Student: The target is a cytoplasmic protein from Enterobacteriaceae, with this sequence: MINFEDSGLFLLELCDVFPIKRYFDISNNILAQYEGDIVYNFFHGNSWFDLAHHLDFKSDGESLEKGCLYLQCDEFKYCFPLYIYASLINHEGWAFEYSFFLHYLTPGVMEENVFSDFIEQFNEQQRVLIYEFVLYKVKNVQDPMAIDAFARFWMLYS

The starting design is a 63-residue minibinder: SKPRRKPTPEEYKAFLKQWDAGNAASAKFKKENGDKYTDEEFTQMPVAGSLALIAAFFDFLAQ

How does it sit on the target?

Tutor: All structures and effects here are computed rather than measured, with designs judged by comparing their predicted interfaces. Two binder helices lie against the target's C-terminal region. On the first, Tyr12 hydrogen-bonds to the target's backbone, Phe15, Leu16 and Trp19 pack around its Ala151, and Asp20 pairs with its Arg152. On the second, Leu51, Ile54, Phe57 and Phe58 cover a largely nonpolar patch that includes the target's Ile147, Phe150 and Met155.

Student: The binder's Phe15 rests on the target's Ala151 and Met155, and Phe57 also touches Met155. What does Phe15Gln + Phe57His do?

Tutor: It is expected to reduce affinity greatly, and no reliable binding pose emerges. More polar side chains probably cover the methionine poorly, though the two mutations cannot be judged separately.

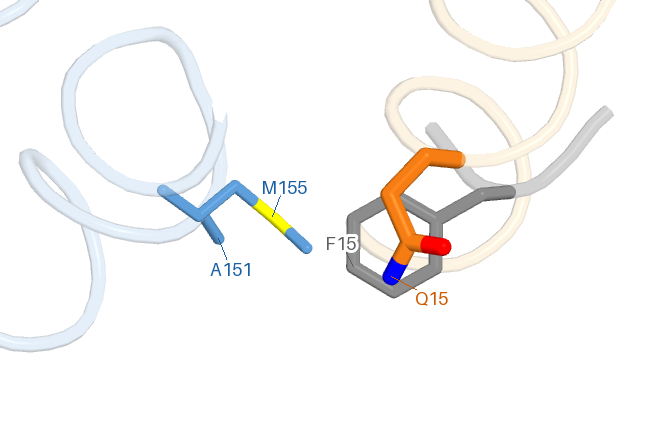
Phe15Gln is overlaid on the baseline pose beside Ala151 and Met155, with the old side chain gray, the new one orange and target residues blue. Throughout, dashed lines are the polar contacts of just the one model drawn; the text goes by what most predictions agree on, which may be fewer bonds.

Student: What about Tyr12His + Thr43Ala? Tyr12 bonds to the backbone of the target's Ala151, Arg152 and Phe153 and touches Leu156, while Thr43, in the second helix, has no lasting contact.

Tutor: The pair is predicted to be harmless, and the baseline stays. His12 keeps the bond to Ala151 and packs against Arg152 and Leu156. Elsewhere, the binder's Ile54 reaches Met155, while its Asn23 loses a bond to Asp148. A ring that donates a hydrogen bond may be a passable substitute for tyrosine.

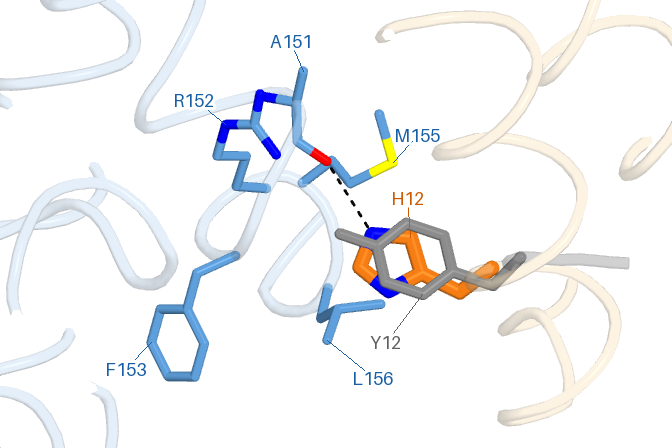
Tyr12His is shown with the target's Ala151, Arg152, Phe153, Met155 and Leu156.

Student: In the second helix, Glu40 makes no steady contact and Phe57 lies on the target's Met155. How does Glu40Lys + Phe57Tyr fare?

Tutor: This design is predicted to bind much more tightly and becomes the baseline. Tyr57 still lies on Met155, and Lys40 finds no partner. The binder's Lys6 gains a bond to the backbone of the target's Ser158, and its Val47 meets Pro144. Either the charge reversal or the added hydroxyl could be responsible, and the contacts do not settle which.

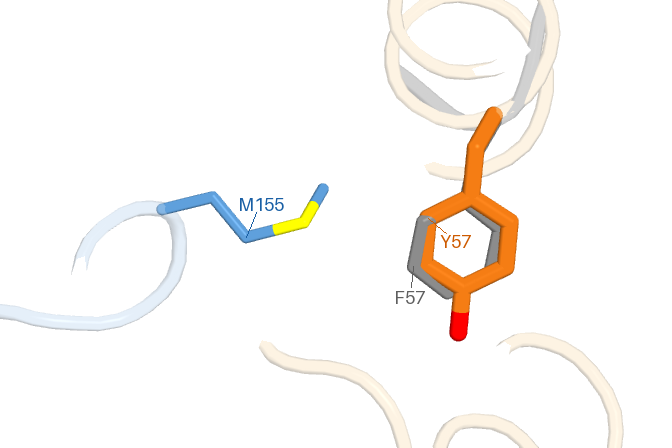
Phe57Tyr is shown beside the target's Met155.

Student: Suppose that new tyrosine on the target's Met155 is replaced, with Tyr57Lys.

Tutor: That is predicted to be very harmful, leaving the binder without a dependable placement. Methionine sulfur sits favorably against aromatic rings, and a flexible, charged lysine presumably cannot supply that surface.

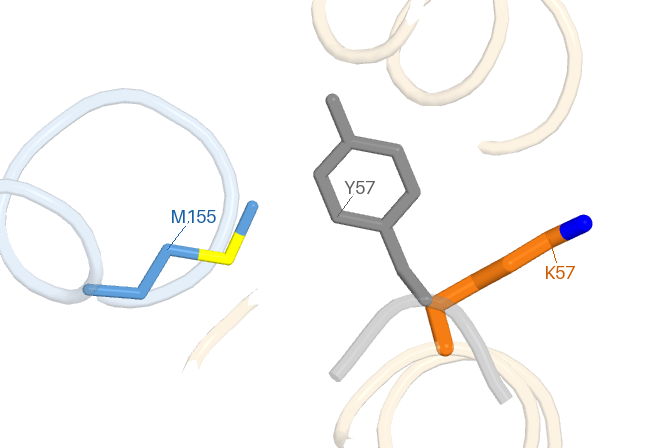
Tyr57Lys is shown beside the target's Met155.

Student: In this baseline, Thr43 only grazes the target's Pro144. What comes of Thr43Tyr?

Tutor: Predicted affinity is about the same, so the mutation is not kept. Tyr43 hydrogen-bonds to the target's Asp143 and packs against Pro144 and Met145, while the binder's Lys6 loses its bond to Ser158. The added contacts may only just repay the cost of displacing water and holding the ring still.

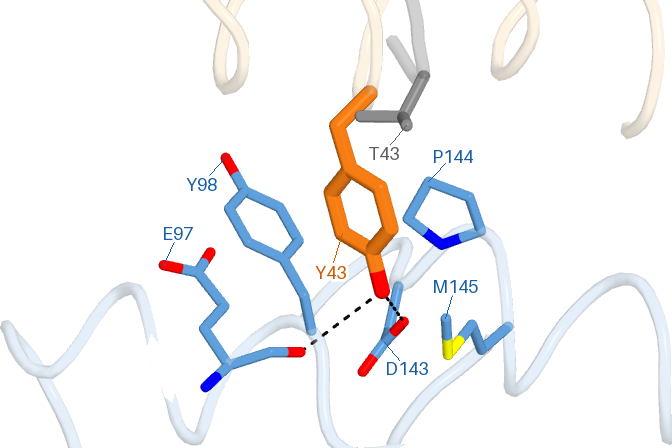
Thr43Tyr is shown with the target's Glu97, Tyr98, Asp143, Pro144 and Met145.

Student: And Lys40Ala + Phe58Trp? Lys40 has no regular partner, while Phe58 sits against the target's Phe150 and Met155.

Tutor: Binding is predicted to be much weaker. Trp58 touches the same residues and Ala40 none, but the binder's Trp19 loses its packing against Arg152, and Lys6 its bond to Ser158. The larger ring may shift the binder, or the lost charge may matter at a distance.

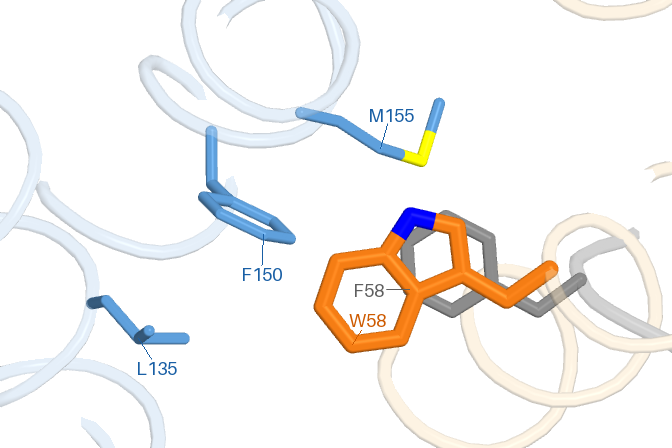
Phe58Trp is shown with the target's Leu135, Phe150 and Met155.

Student: Val47, in the second helix, leans on the target's Pro144. What does Val47Glu do?

Tutor: A large drop in affinity is expected, and the complex has no well-defined arrangement. A carboxylate next to proline would probably give up water without gaining a partner for its charge.

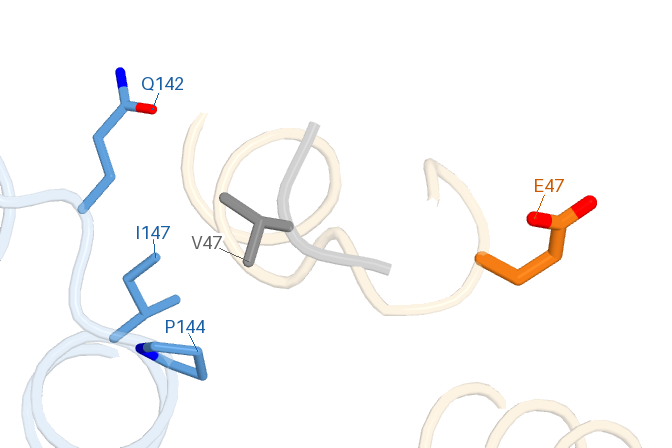
Val47Glu is overlaid on the baseline pose near the target's Gln142, Pro144 and Ile147.

Student: Pro7, in the loop before the first helix, touches the target's Leu156. How about Pro7Val?

Tutor: It is predicted to bind more weakly. Val7 still touches Leu156, but neighboring Lys6 loses its bonds to the backbone of the target's Leu156 and Ser158. Proline's rigidity may hold the loop in position for them.

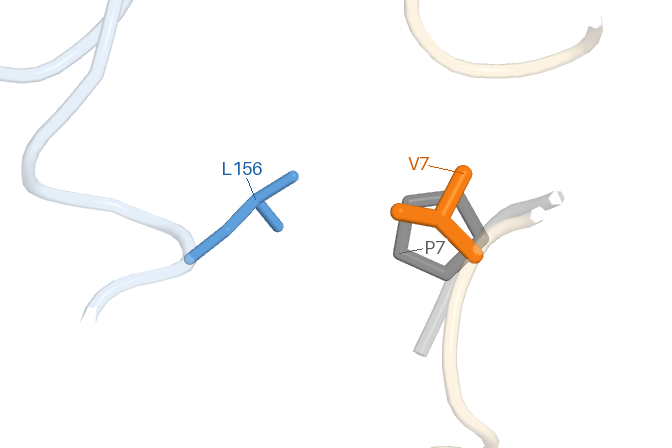
Pro7Val is shown beside the target's Leu156.

Student: Asp20, in the first helix, forms a salt bridge with the target's Arg152. What happens with Asp20Ser?

Tutor: The mutation is expected to reduce affinity sharply, and no convincing pose remains. Serine is short and neutral, so it cannot replace the charge pairing, which likely helps anchor this helix.

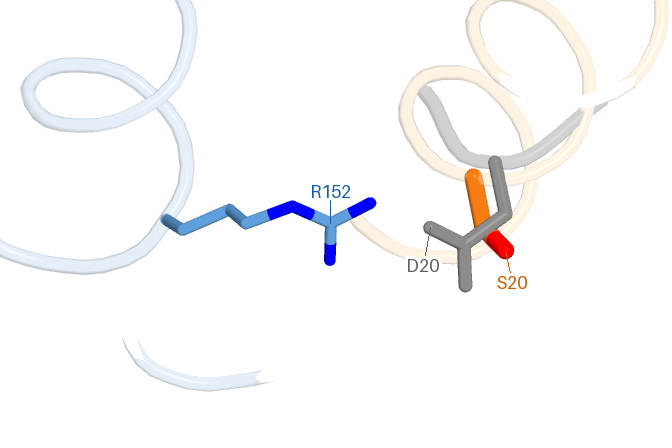
Asp20Ser is overlaid on the baseline pose beside the target's Arg152.

Student: Neither Gln18 in the first helix nor Gly34 in the connecting loop consistently touches the target. What about Gln18Arg + Gly34Pro?

Tutor: Together they are predicted to be harmless, but they are not carried forward. Neither new residue engages the target, which probably explains the tolerance. The binder's Lys6 again loses its bond to Ser158, so that bond alone seems to matter little.

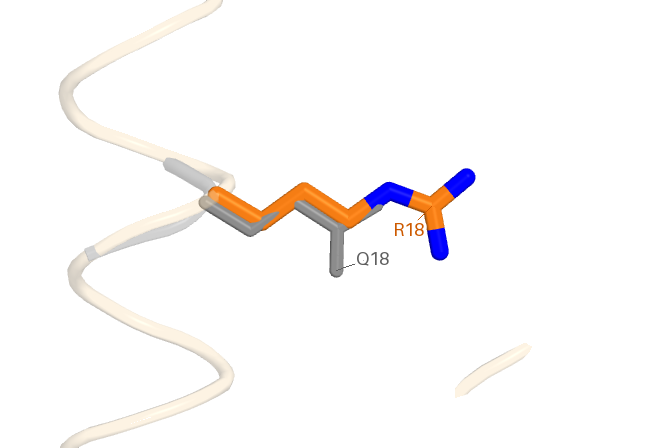
Gln18Arg is shown with no target residue near enough to draw.

Student: Lys6 bonds to the backbone of the target's Leu156 and Ser158, and Phe15 covers its Ala151 and Met155. How does Lys6Asn + Phe15Tyr fare?

Tutor: It is predicted to bind far more weakly, and its placement is uncertain. Asparagine may be too short to reach the backbone, or the hydroxyl may be forced into a snug nonpolar spot. Either mutation could account for it.

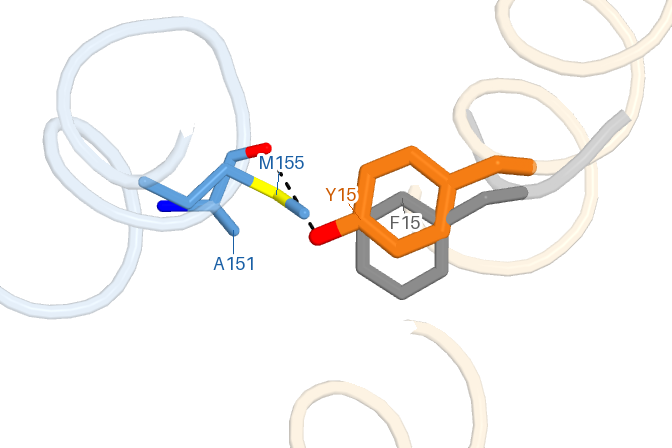
Phe15Tyr is shown with the target's Ala151 and Met155.

Student: What about Tyr12Phe + Tyr57Phe? Both rings touch the target's Met155, and Tyr12 also has its backbone bonds and its contact with Leu156.

Tutor: Removing both hydroxyls is predicted to be very harmful. Phe57 stays on Met155, and Phe12 packs against the target's Arg152, Met155 and Leu156 but makes no backbone bonds. Their loss is a plausible cause, although the design also undoes part of the earlier favorable pair.

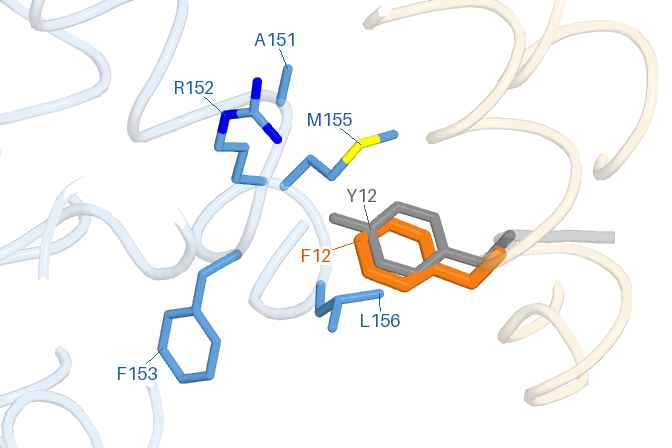
Tyr12Phe is shown with the target's Ala151, Arg152, Phe153, Met155 and Leu156.

Student: And if that same backbone-bonding tyrosine is changed alone, as Tyr12Leu?

Tutor: Affinity is expected to fall steeply. Leu12 touches only the target's Leu156, and the backbone bonds from binder positions 12 and 6 disappear. Taken with the tolerated histidine, this suggests the site favors a ring that can also donate a hydrogen bond.

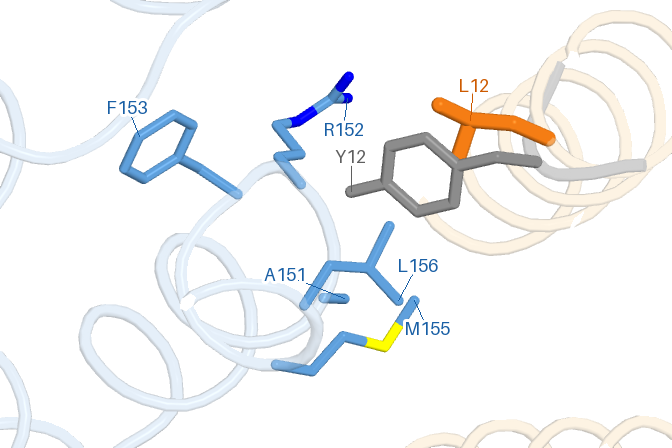
Tyr12Leu is shown with the target's Ala151, Arg152, Phe153, Met155 and Leu156.

Student: Leu51, in the second helix, nestles against the target's Gln142 and Ile147. What does Leu51Ser do?

Tutor: Much weaker binding is predicted, with no trustworthy pose. Small, polar serine probably leaves a gap where leucine shields Ile147 from water.

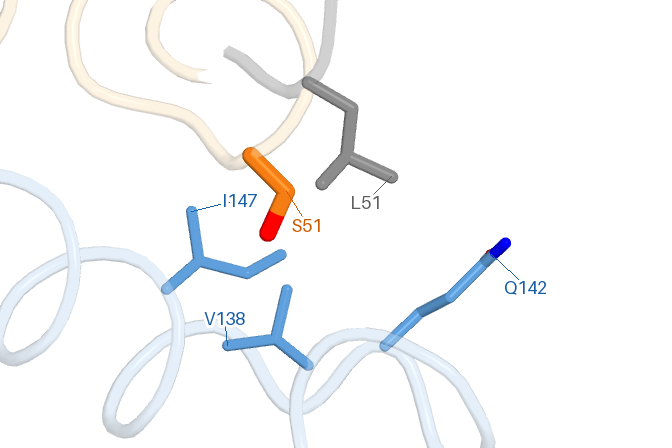
Leu51Ser is overlaid on the baseline pose near the target's Val138, Gln142 and Ile147.

Student: What about Leu51Tyr, at the same spot by the target's Gln142 and Ile147?

Tutor: This too is predicted to be very harmful, and the binder again finds no settled position. The long, rigid ring may not fit, so the site seems to select for size as well as nonpolar character.

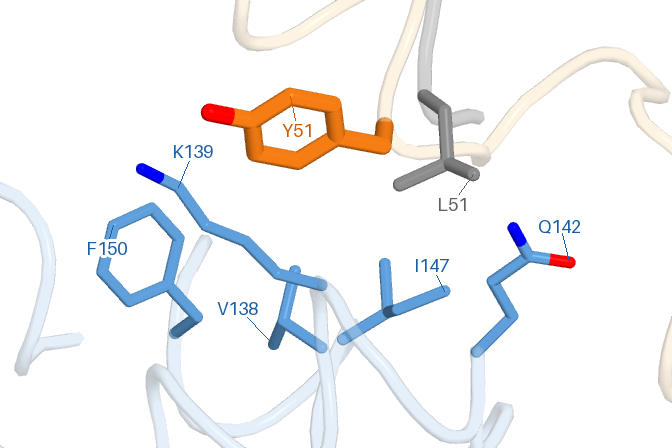
Leu51Tyr is shown with the target's Val138, Lys139, Gln142, Ile147 and Phe150.

Student: Pro46, in the second helix, makes no lasting contact with the target. What comes of Pro46Trp?

Tutor: It is expected to enhance affinity, and this design becomes the baseline. Trp46 lies against the target's Pro144 and Ile147, while the binder's Val47 trades Pro144 for Gln142. The broad indole likely extends the nonpolar interface, and removing a proline may also help the helix.

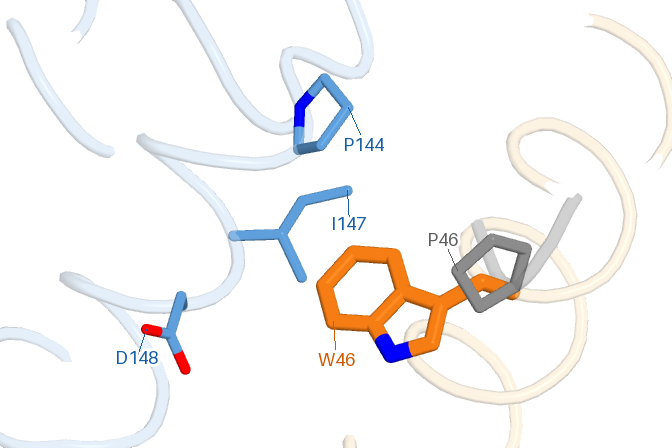
Pro46Trp is shown with the target's Pro144, Ile147 and Asp148.

Student: Leu16, in the first helix, rests against the target's Arg152. How about Leu16Ile?

Tutor: Essentially no change in affinity is predicted, so leucine stays. Ile16 makes the same contact, suggesting that either nonpolar shape can lie along the arginine's side chain.

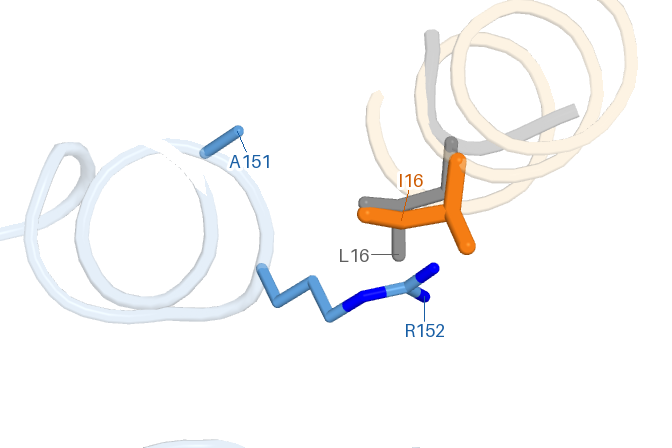
Leu16Ile is shown with the target's Ala151 and Arg152.

Student: What does Lys6Met + Phe58Trp do? Lys6 bonds to the backbone of the target's Leu156 and Ser158, and Phe58 contacts its Phe150 and Met155.

Tutor: The pair is expected to reduce affinity. Met6 packs against Leu156 without those bonds, and Trp58 keeps the old partners. As in the other Phe58Trp design, the binder's Trp19 loses contact with Arg152. That hints that the bulkier ring disturbs the fit, though this mutation never appears alone.

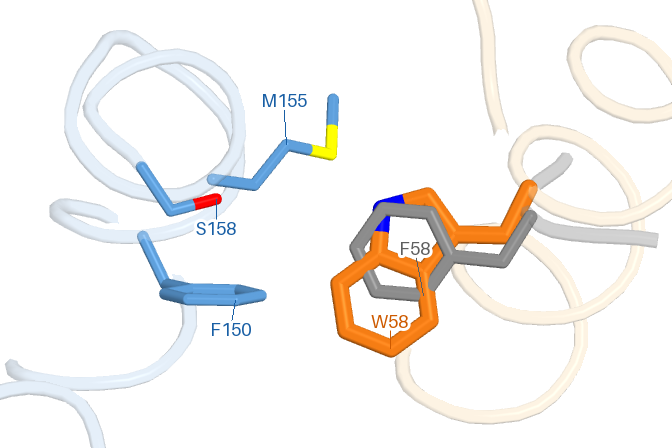
Phe58Trp is shown with the target's Phe150, Met155 and Ser158.

Student: Trp19 spans the target's Ile147, Ala151 and Arg152 and hydrogen-bonds to Asp148, while Ile54 touches its Phe150. What about Trp19Arg + Ile54Met?

Tutor: That design is predicted to bind far more weakly and cannot be placed reliably. Arginine would remove a broad ring and put a positive charge near the target's Arg152. That is a plausible cause, but the more flexible methionine may contribute.

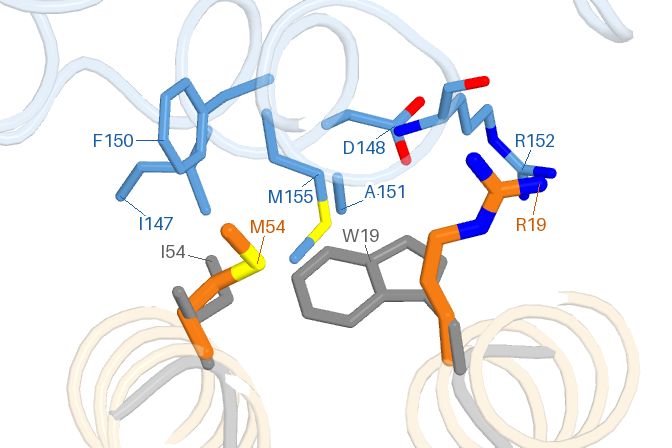
Trp19Arg + Ile54Met is overlaid on the baseline pose near the target's Ile147, Asp148, Phe150, Ala151, Arg152 and Met155.

Student: Which design comes out best overall?

Tutor: The one carrying Glu40Lys + Pro46Trp + Phe57Tyr, which has a confidently modelled interface and is predicted to bind much more tightly than the start. Its sequence is: SKPRRKPTPEEYKAFLKQWDAGNAASAKFKKENGDKYTDKEFTQMWVAGSLALIAAYFDFLAQ

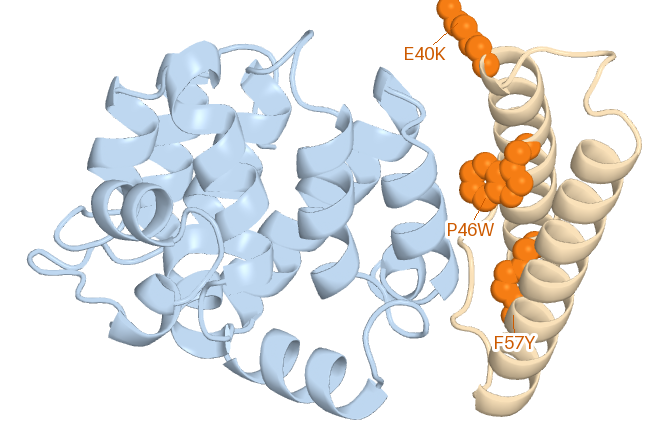
The whole final complex is shown with the target pale blue, the binder pale orange and the side chains that differ from the start as orange spheres.

Student: So what does this target want from a binder?

Tutor: The predictions favor a closely fitted nonpolar surface held by a few polar anchors. Aromatic rings at binder positions 15, 57 and 58 surround the target's Met155, with Tyr57 favored in company with Lys40. Trp46, Val47 and a medium-sized Leu51 cover the area around the target's Ile147, and Ile54 meets its Phe150.

For anchors, they favor a hydrogen-bonding ring at position 12 facing the target's backbone, tryptophan at 19 by its Asp148, and an acidic residue at 20 for its Arg152. Proline at 7 appears to steady the loop beside the target's Leu156. Binder positions 16, 18, 34 and 43 tolerate the mutations tried.

They argue against glutamate at 47, lysine at 57, serine or tyrosine at 51, leucine at 12 and loss of the salt bridge at 20. With less certainty, because the mutations come in pairs, they also disfavor added polarity at 15, arginine at 19 and extra bulk at 58.